# A helical minibinder against the transcriptional activator Mta

## The starting design and how it sat

The starting design was a 91-residue minibinder that laid its first two helices against Mta, an HTH-type transcriptional activator from Bacillota. All structures and binding outcomes described here were computed, not measured.

Target sequence: MGMKVKEVAELIGVSIQTLHHYDQIGLLTPQETTDSGYRLYSEENLEQLQQILFFKELDFSLKEIKEIINSPSFNRREALLLQKKMLIEKRNRVDKMIETIDR

Starting binder sequence: PTEDEMRDIATAFLLEARDFQRAVKASRLPQGEKEEADEVAREAMGAVLAHPANFSSEELLEAARLFQRAQREGTSESAAAAVRYARRIMQ

This is the structural model for those sequences.
């Protein structure tokens, strides 16, 4: 079962308009559309959305992100592992700042 | 180096490149230099994110060092050195 656009928007923290735009430009195409016309996002779609947002945090344009993700040599799993390491380091830096305040 | 060691090095590079981008954007450097530095740092990060195996540990560590130096010094010279090196390793 996939997630509908409103559920994805609430879960990930993006607007419905953003998800429609990503679909329109071919950056994030929902896995399927129901007979009633609802877009259904798969778990793989959600992982790609998280990667898109990560690249946006690094100031990539949507065109650049599309080119990177669609490259034949792009290794999605390696990119997710690097993203995880960077998020952990960001959390550790925040934790260290909090420790300094408590002293 | 092991796969995990390479990931640690790539992570260090990515963090320094991002911090460099942010420092340059907040700096008083000429607008043309800021735009070039931002573009090159972003391209270098994208190349490493997409194809980390294309880069040696030495290249990533030296690029990270130059980005860090540029952040610390805040001069056109240090920023340009980081940009030139990042361009070279992306060839």
């Amino acid at each position: 079962m996939g997630m509908k656009v409103k559920e994805v928007a609430e879960l990930i923290g993006v607007s419905i308009q953003t998800l429609h735009h990503y679909d329109q430009i071919g950056l994030l195409t929902p896995q399927e559309t129901t007979d009633s016309g609802y877009r259904l996002y798969s778990e793989e779609n959600l992982e790609q959305l998280q990667q898109i947002l990560f690249f946006k945090e690094l100031d990539f344009s949507l065109k650049e992100i599309k080119e990177i993700i669609n490259s034949p040599s792009f290794n999605r799993r390696e990119a997710l592992l690097l993203q995880k390491k960077m998020l952990i380091e960001k959390r550790n830096r925040v934790d260290k700042m909090i420790e300094t305040i408590d002293r | 180096p092991t796969e995990d060691e390479m990931r640690d090095i790539a992570t260090a590079f990515l963090l320094e490149a991002r911090d460099f981008q942010r420092a340059v954007k907040a700096s008083r450097l000429p607008q043309g230099e800021k735009e070039e530095a931002d573009e090159v740092a972003r391209e270098a990060m994208g190349a490493v994110l997409a194809h980390p195996a294309n880069f040696s540990s030495e290249e990533l560590l030296e690029a990270a060092r130059l980005f860090q130096r540029a952040q610390r010094e805040g001069t056109s010279e240090s920023a340009a050195a980081a940009v030139r090196y990042a361009r070279r390793i992306m060839q």

Binder helix 1 ran along the target helix bearing Leu82, Lys85 and Met86, held by nonpolar packing and by salt bridges such as those from the binder's Asp4 and Asp8 to target Lys85. Binder helix 2 faced a hydrophobic patch formed by the target's Phe54, Phe55, Leu58 and Phe60. Just beyond that helix, the binder's His51 made a hydrogen bond to Ser73 in a target loop.

Each mutant was made from the best binder so far, called the current lead, and compared with it.

## Helix 2 and the target loops

The first edit was Ala50Tyr, at the end of helix 2, where alanine only grazed the target's Ile68, Ser73, Phe74 and Asn75. Bearing this substitution, the binder was predicted to bind less strongly, and the starting design stayed the current lead. The mutant could not be placed reliably on the target, so its contacts were unknown. The large, rigid ring may have been hard to accommodate.

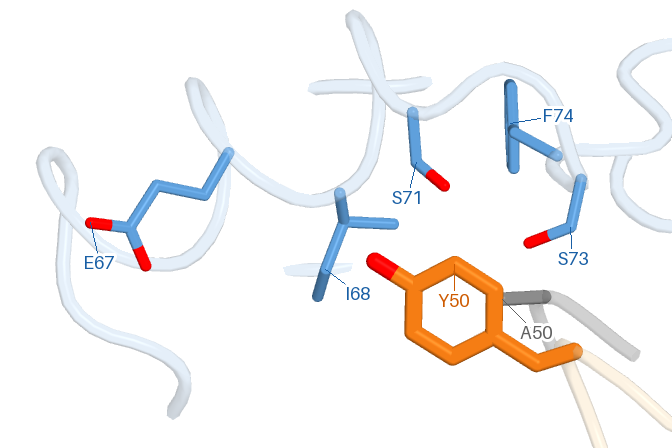
Ala50Tyr near the target's Ile68, Ser71, Ser73 and Phe74, with the old side chain in gray, the new one in orange and target residues in blue. Here and below, any dashes link polar atoms that lie close in one sampled model; the text follows the consensus of the predictions, so the two can differ.

Arg42Asp reversed the charge of a helix 2 residue that lay against target Phe60 and formed a salt bridge with target Glu64. The predicted outlook for binding was negative, and the edit was dropped. Again the modelled pose was uncertain. A short acidic side chain might have lost the packing while bringing a negative charge toward target Glu64, but no dependable contacts were available to check this.

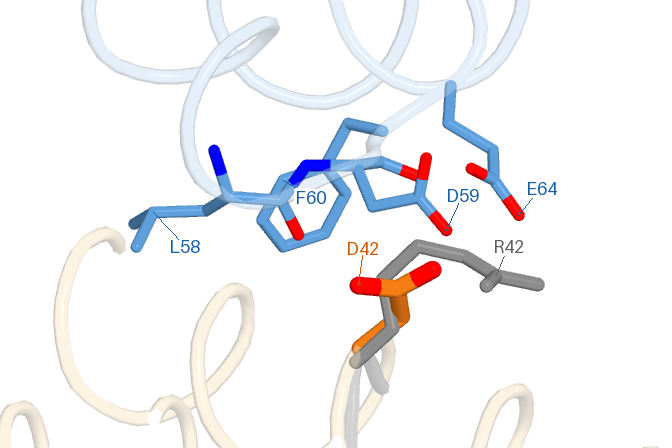
Arg42Asp, overlaid on the earlier design's pose, beside the target's Leu58, Asp59, Phe60 and Glu64.

Gln21Arg changed a helix 1 residue that made only glancing contact with the target's Leu58 and Asp59. Computed binding improved, and the mutant became the current lead. Arginine touched those residues just as lightly, so its own contacts did not explain the gain. Elsewhere, the binder's Arg22 replaced Lys25 as the salt-bridge partner of target Asp59, and binder Asp38 no longer sat close to that like charge. Binder Asp8 and Met45 gained packing against target Lys85 and Phe60, respectively, while binder Leu14 lost target Met86. The benefit may have come from this resettling of the interface.

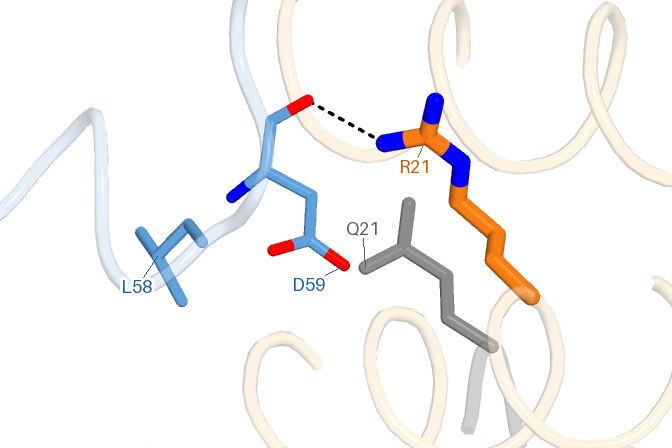
Gln21Arg with the target's Leu58 and Asp59.

Gly46Ile added a side chain to helix 2 where glycine had scarcely reached target Phe60. The edit was predicted to benefit binding and was carried forward. Isoleucine packed against both Phe60 and Ile68 of the target. It probably covered nonpolar surface that glycine had left open, and replacing a flexible glycine may also have steadied the helix.

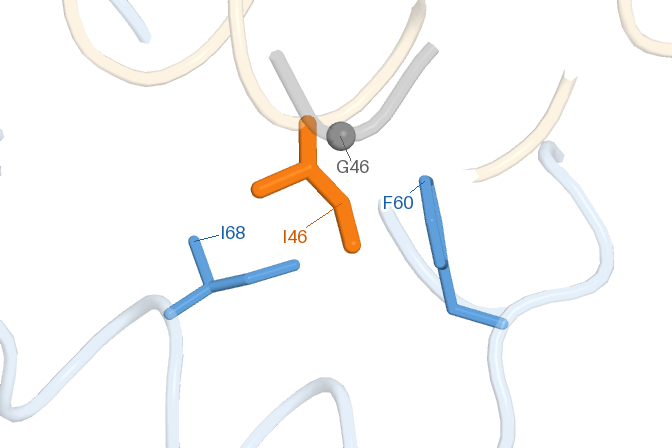
Gly46Ile with the target's Phe60 and Ile68.

Leu49Val shortened a helix 2 side chain that rested on the target's Phe54, Phe55, Leu58 and Phe60. What this did to predicted binding was essentially nothing, and the current lead kept leucine. Valine still met target Phe54 and Phe55 but gave up the other contacts. A smaller hydrophobic residue apparently covered enough of the patch.

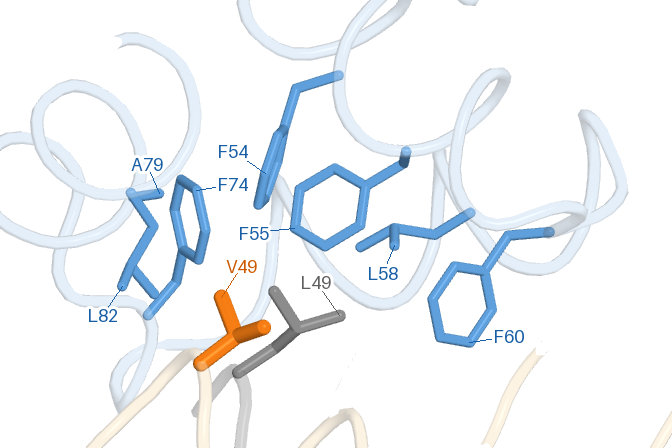
Leu49Val among the target's Phe54, Phe55, Leu58 and Phe60.

Ile46Tyr put an aromatic ring in place of the isoleucine lying against target Phe60 and Ile68. With this substitution, the binder was expected to bind about as strongly as before, so isoleucine stayed. Tyrosine kept the contact with target Ile68 and exchanged packing on Phe60 for a hydrogen bond to Ser71, while binder Leu49 lost contact with target Leu58. The polar gain may have roughly offset the lost packing.

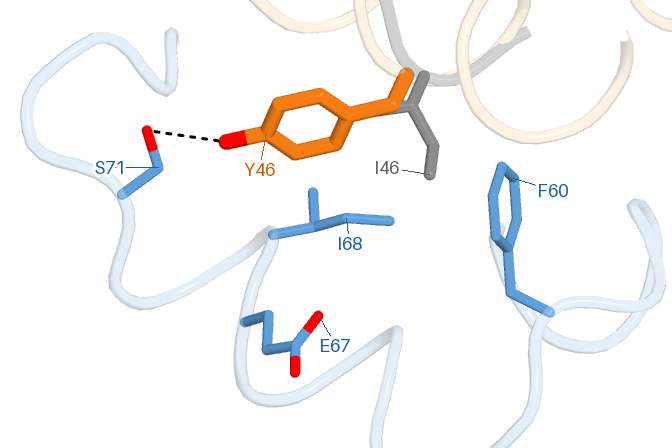
Ile46Tyr with the target's Phe60, Glu67, Ile68 and Ser71.

Ala50Leu enlarged an alanine that, in the current lead, only brushed target Ser73. Predicted binding improved, and this mutant became the current lead. Leucine settled against the target loop at Ser71, Ser73 and Phe74, although binder Leu49 lost its packing on target Phe54 and Leu58, as did binder His51 on target Ser73. Leucine plausibly offered more reach than alanine in a shape that fitted more easily than tyrosine.

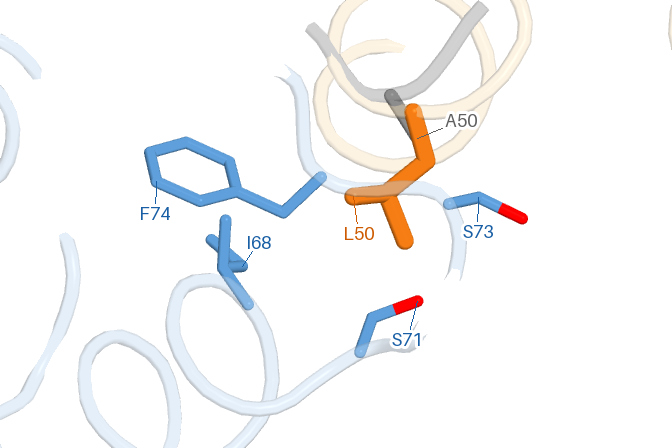
Ala50Leu with the target's Ile68, Ser71, Ser73 and Phe74.

## Helix 1 and the hydrophobic patch

Arg7Tyr replaced a helix 1 arginine that formed a salt bridge with target Glu78 and lay along the target's Leu81, Leu82 and Lys85. The edit was predicted to be detrimental to binding and was not kept. Tyrosine preserved the packing, and binder Leu49 even regained target Phe54, but the salt bridge was gone. This suggested that the charged tip of arginine mattered here, in addition to its nonpolar stem.

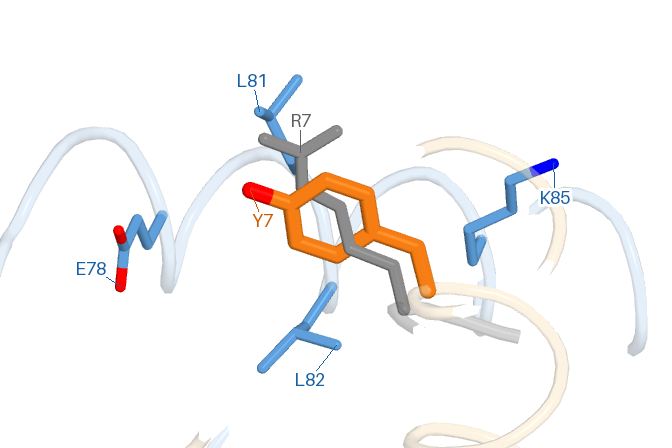
Arg7Tyr with the target's Glu78, Leu81, Leu82 and Lys85.

Leu49Val was tried again, now with Leu50 beside it and with the old leucine contacting target Phe55 and Phe60. It did essentially nothing to computed binding, and the current lead stood. Valine retained only target Phe55. Both valine mutants preserved that contact, which may have been the more useful part of this position's packing.

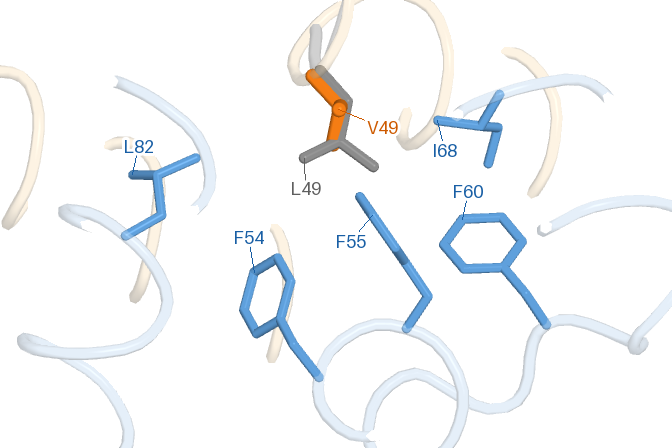
Leu49Val with the target's Phe54, Phe55, Phe60, Ile68 and Leu82.

Thr11Leu+Leu49Ile changed both helices at once. Threonine had rested against target Lys85 and Met86, and leucine against target Phe55 and Phe60. Bearing the two substitutions, the binder was predicted to bind more strongly, and both were carried forward. Each new residue kept its predecessor's partners, and binder Leu15 lost contact with target Met86, so the contacts offered no clear explanation. Leucine may have suited the methionine and the lysine's hydrocarbon stem better than polar threonine did, but neither edit was tested alone and neither could be given the credit.

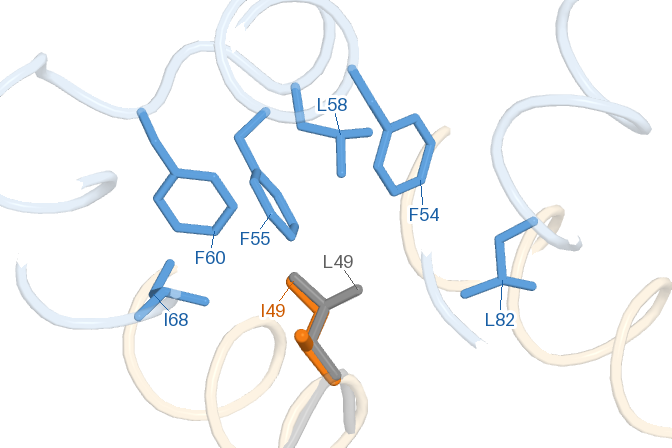
The Leu49Ile edit among the target's Phe54, Phe55, Leu58 and Phe60.

Arg18Met+Met45Asp also spanned both helices. The binder's Arg18 had made a salt bridge and a backbone hydrogen bond with target Glu57 while lying across target Leu58 and Asp59, and binder Met45 had rested on target Phe60. The predicted outlook was strongly negative, and the pair was discarded. Met18 kept the packing but lost both polar links, while Asp45 placed a carboxylate against the target's Phe60 ring. Either the lost links or the cost of shielding a charge from water could have caused the large drop, and their shares could not be separated.

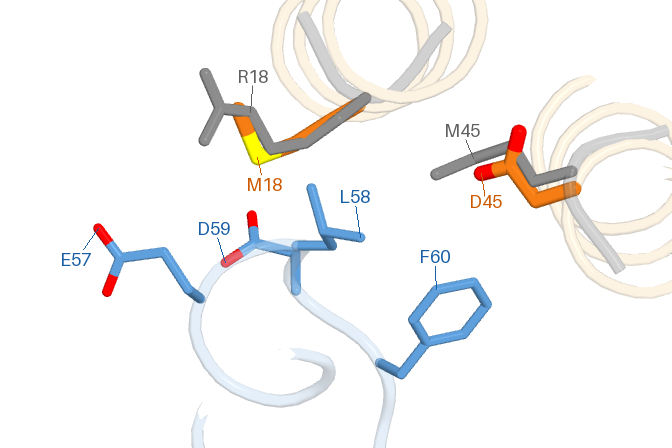
Arg18Met+Met45Asp with the target's Glu57, Leu58, Asp59 and Phe60.

## Around the target's Lys85, Glu64 and loops

Leu11Phe+Arg42Lys altered the leucine lying against target Lys85 and Met86 and the arginine paired with target Glu64. Computed binding was about unchanged, and neither edit was kept. Phenylalanine added target Leu82 to the existing contacts, while lysine held the salt bridge and packed against target Phe60 and Glu64. Binder Leu15 regained target Met86, but binder Asp8 lost its packing on target Lys85 and binder Arg18 lost its salt bridge to target Glu57. Gains and losses may have cancelled.

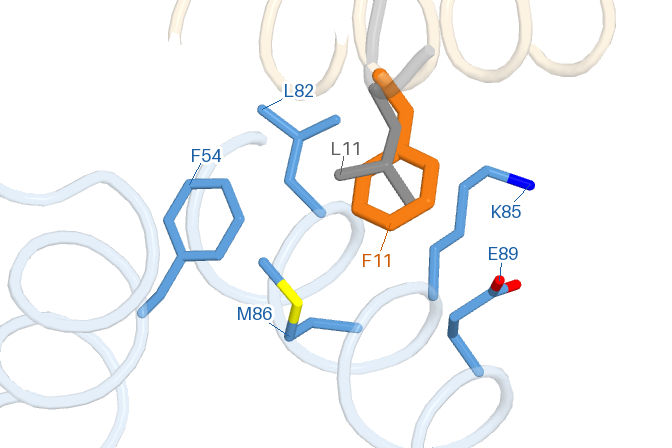
The Leu11Phe edit with the target's Phe54, Leu82, Lys85 and Met86.

Arg42Glu put an acid in place of the arginine that bridged to target Glu64. The edit was predicted to be neutral for binding, and arginine stayed. Glutamate sat near the like charge of target Glu64 but packed against target Phe60, and binder Leu11 picked up target Phe54. The salt bridge thus appeared dispensable in this lead, and charge reversal alone was a poor explanation for the earlier Arg42Asp result. Glutamate's extra methylene may have helped, or the intervening edits may have made the interface more tolerant.

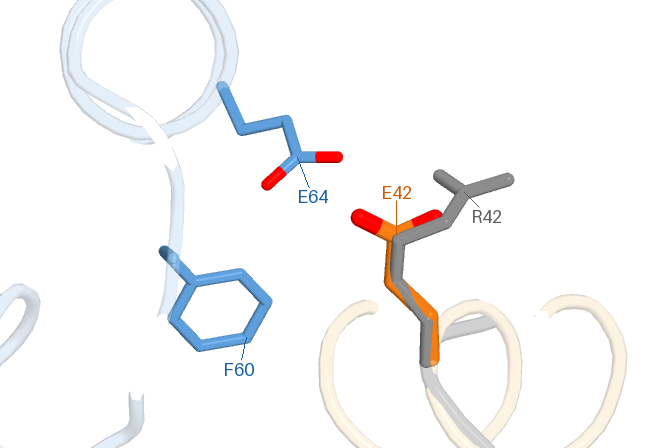
Arg42Glu with the target's Phe60 and Glu64.

Asp8Pro replaced a helix 1 aspartate that both leaned on target Lys85 and formed a salt bridge with it. The effect on predicted binding was essentially nil, and the current lead was retained. Proline kept the packing without the charge pair, and target Lys85 also lost its salt bridge to binder Asp4 and its packing with binder Arg7. Those salt bridges probably contributed little, as is common for charge pairs exposed to water. Proline usually strains a helix, so its tolerance here was no general rule.

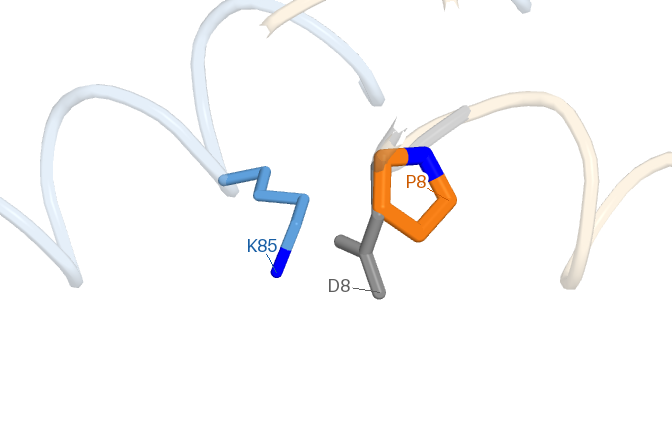
Asp8Pro with the target's Lys85.

Leu50Ser exchanged the leucine resting on the target's Ser71, Ser73 and Phe74 for a small polar residue. With this substitution, the binder was predicted to bind far less strongly, and leucine stayed. Serine made only a faint contact with target Ser73. Together with the alanine and tyrosine results, this suggested that the loop favored a medium-sized nonpolar side chain.

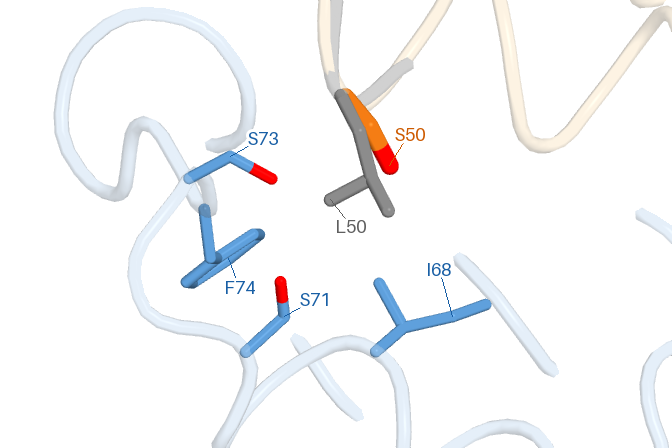
Leu50Ser with the target's Ile68, Ser71, Ser73 and Phe74.

Arg21Met removed the charge from a side chain that only skimmed target Leu58 and Asp59. Predicted binding was about the same, and the edit was not adopted. Methionine lightly touched target Leu58, while binder Leu11 gained packing on target Phe54 and binder Arg42 made a hydrogen bond to the backbone of target Asp59. The earlier gain from Gln21Arg therefore seemed not to require a positive charge, and an indirect effect remained the likelier reading.

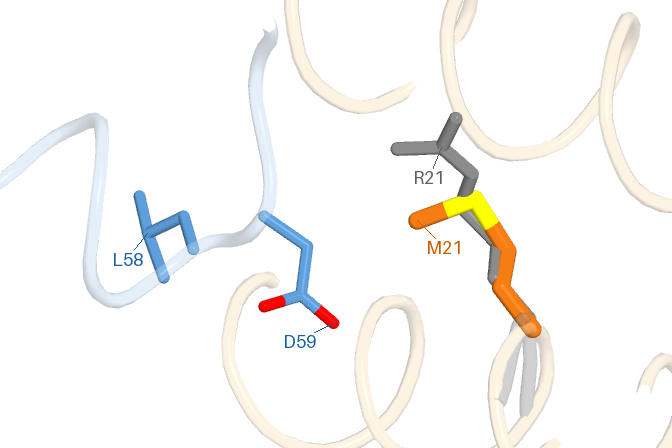
Arg21Met with the target's Leu58 and Asp59.

## The whole interface

The best design overall was Thr11Leu+Gln21Arg+Gly46Ile+Leu49Ile+Ala50Leu. It was predicted to bind far better than the starting design, and its interface was modelled with confidence.

Final binder sequence: PTEDEMRDIALAFLLEARDFRRAVKASRLPQGEKEEADEVAREAMIAVILHPANFSSEELLEAARLFQRAQREGTSESAAAAVRYARRIMQ

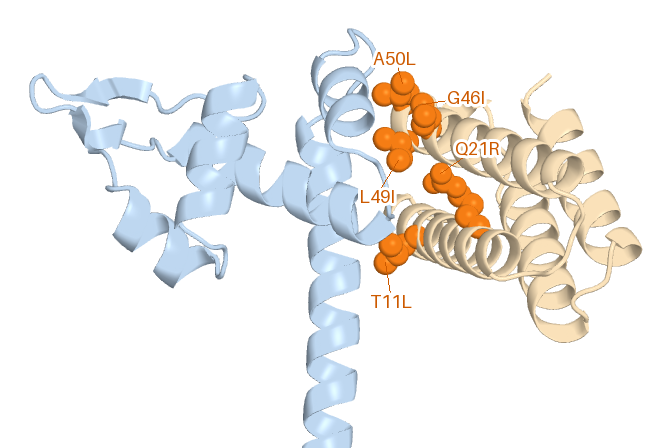
The final complex, with the target in pale blue, the binder in pale orange and the side chains that differ from the start as orange spheres.

On binder helix 2, the predictions favored a nonpolar face covering the target's Phe55, Phe60, Ile68 and the loop from Ser71 to Phe74. Binder position 50 was the most selective of those tried, preferring leucine to alanine, serine or tyrosine. Position 46 called for a substantial side chain, with isoleucine and tyrosine about equal. Position 49 accepted leucine, valine or, as part of a paired edit, isoleucine, and Met45 completed the face.

On binder helix 1, the predictions favored Arg7, which combined packing with a salt bridge to target Glu78. The best design also held Arg18 against target Glu57 and a hydrophobic residue at position 11 against target Lys85 and Met86, although the evidence for both came from paired edits. Arginine or methionine served at position 21 with little direct contact, and the salt bridges from binder positions 4, 8 and 42 appeared dispensable in the best design.

The changes to avoid, by these predictions, were a small residue or tyrosine at binder position 50, glycine at 46, aspartate at 42, loss of the charge pair at 7, and removal of Arg18 together with an acid at 45.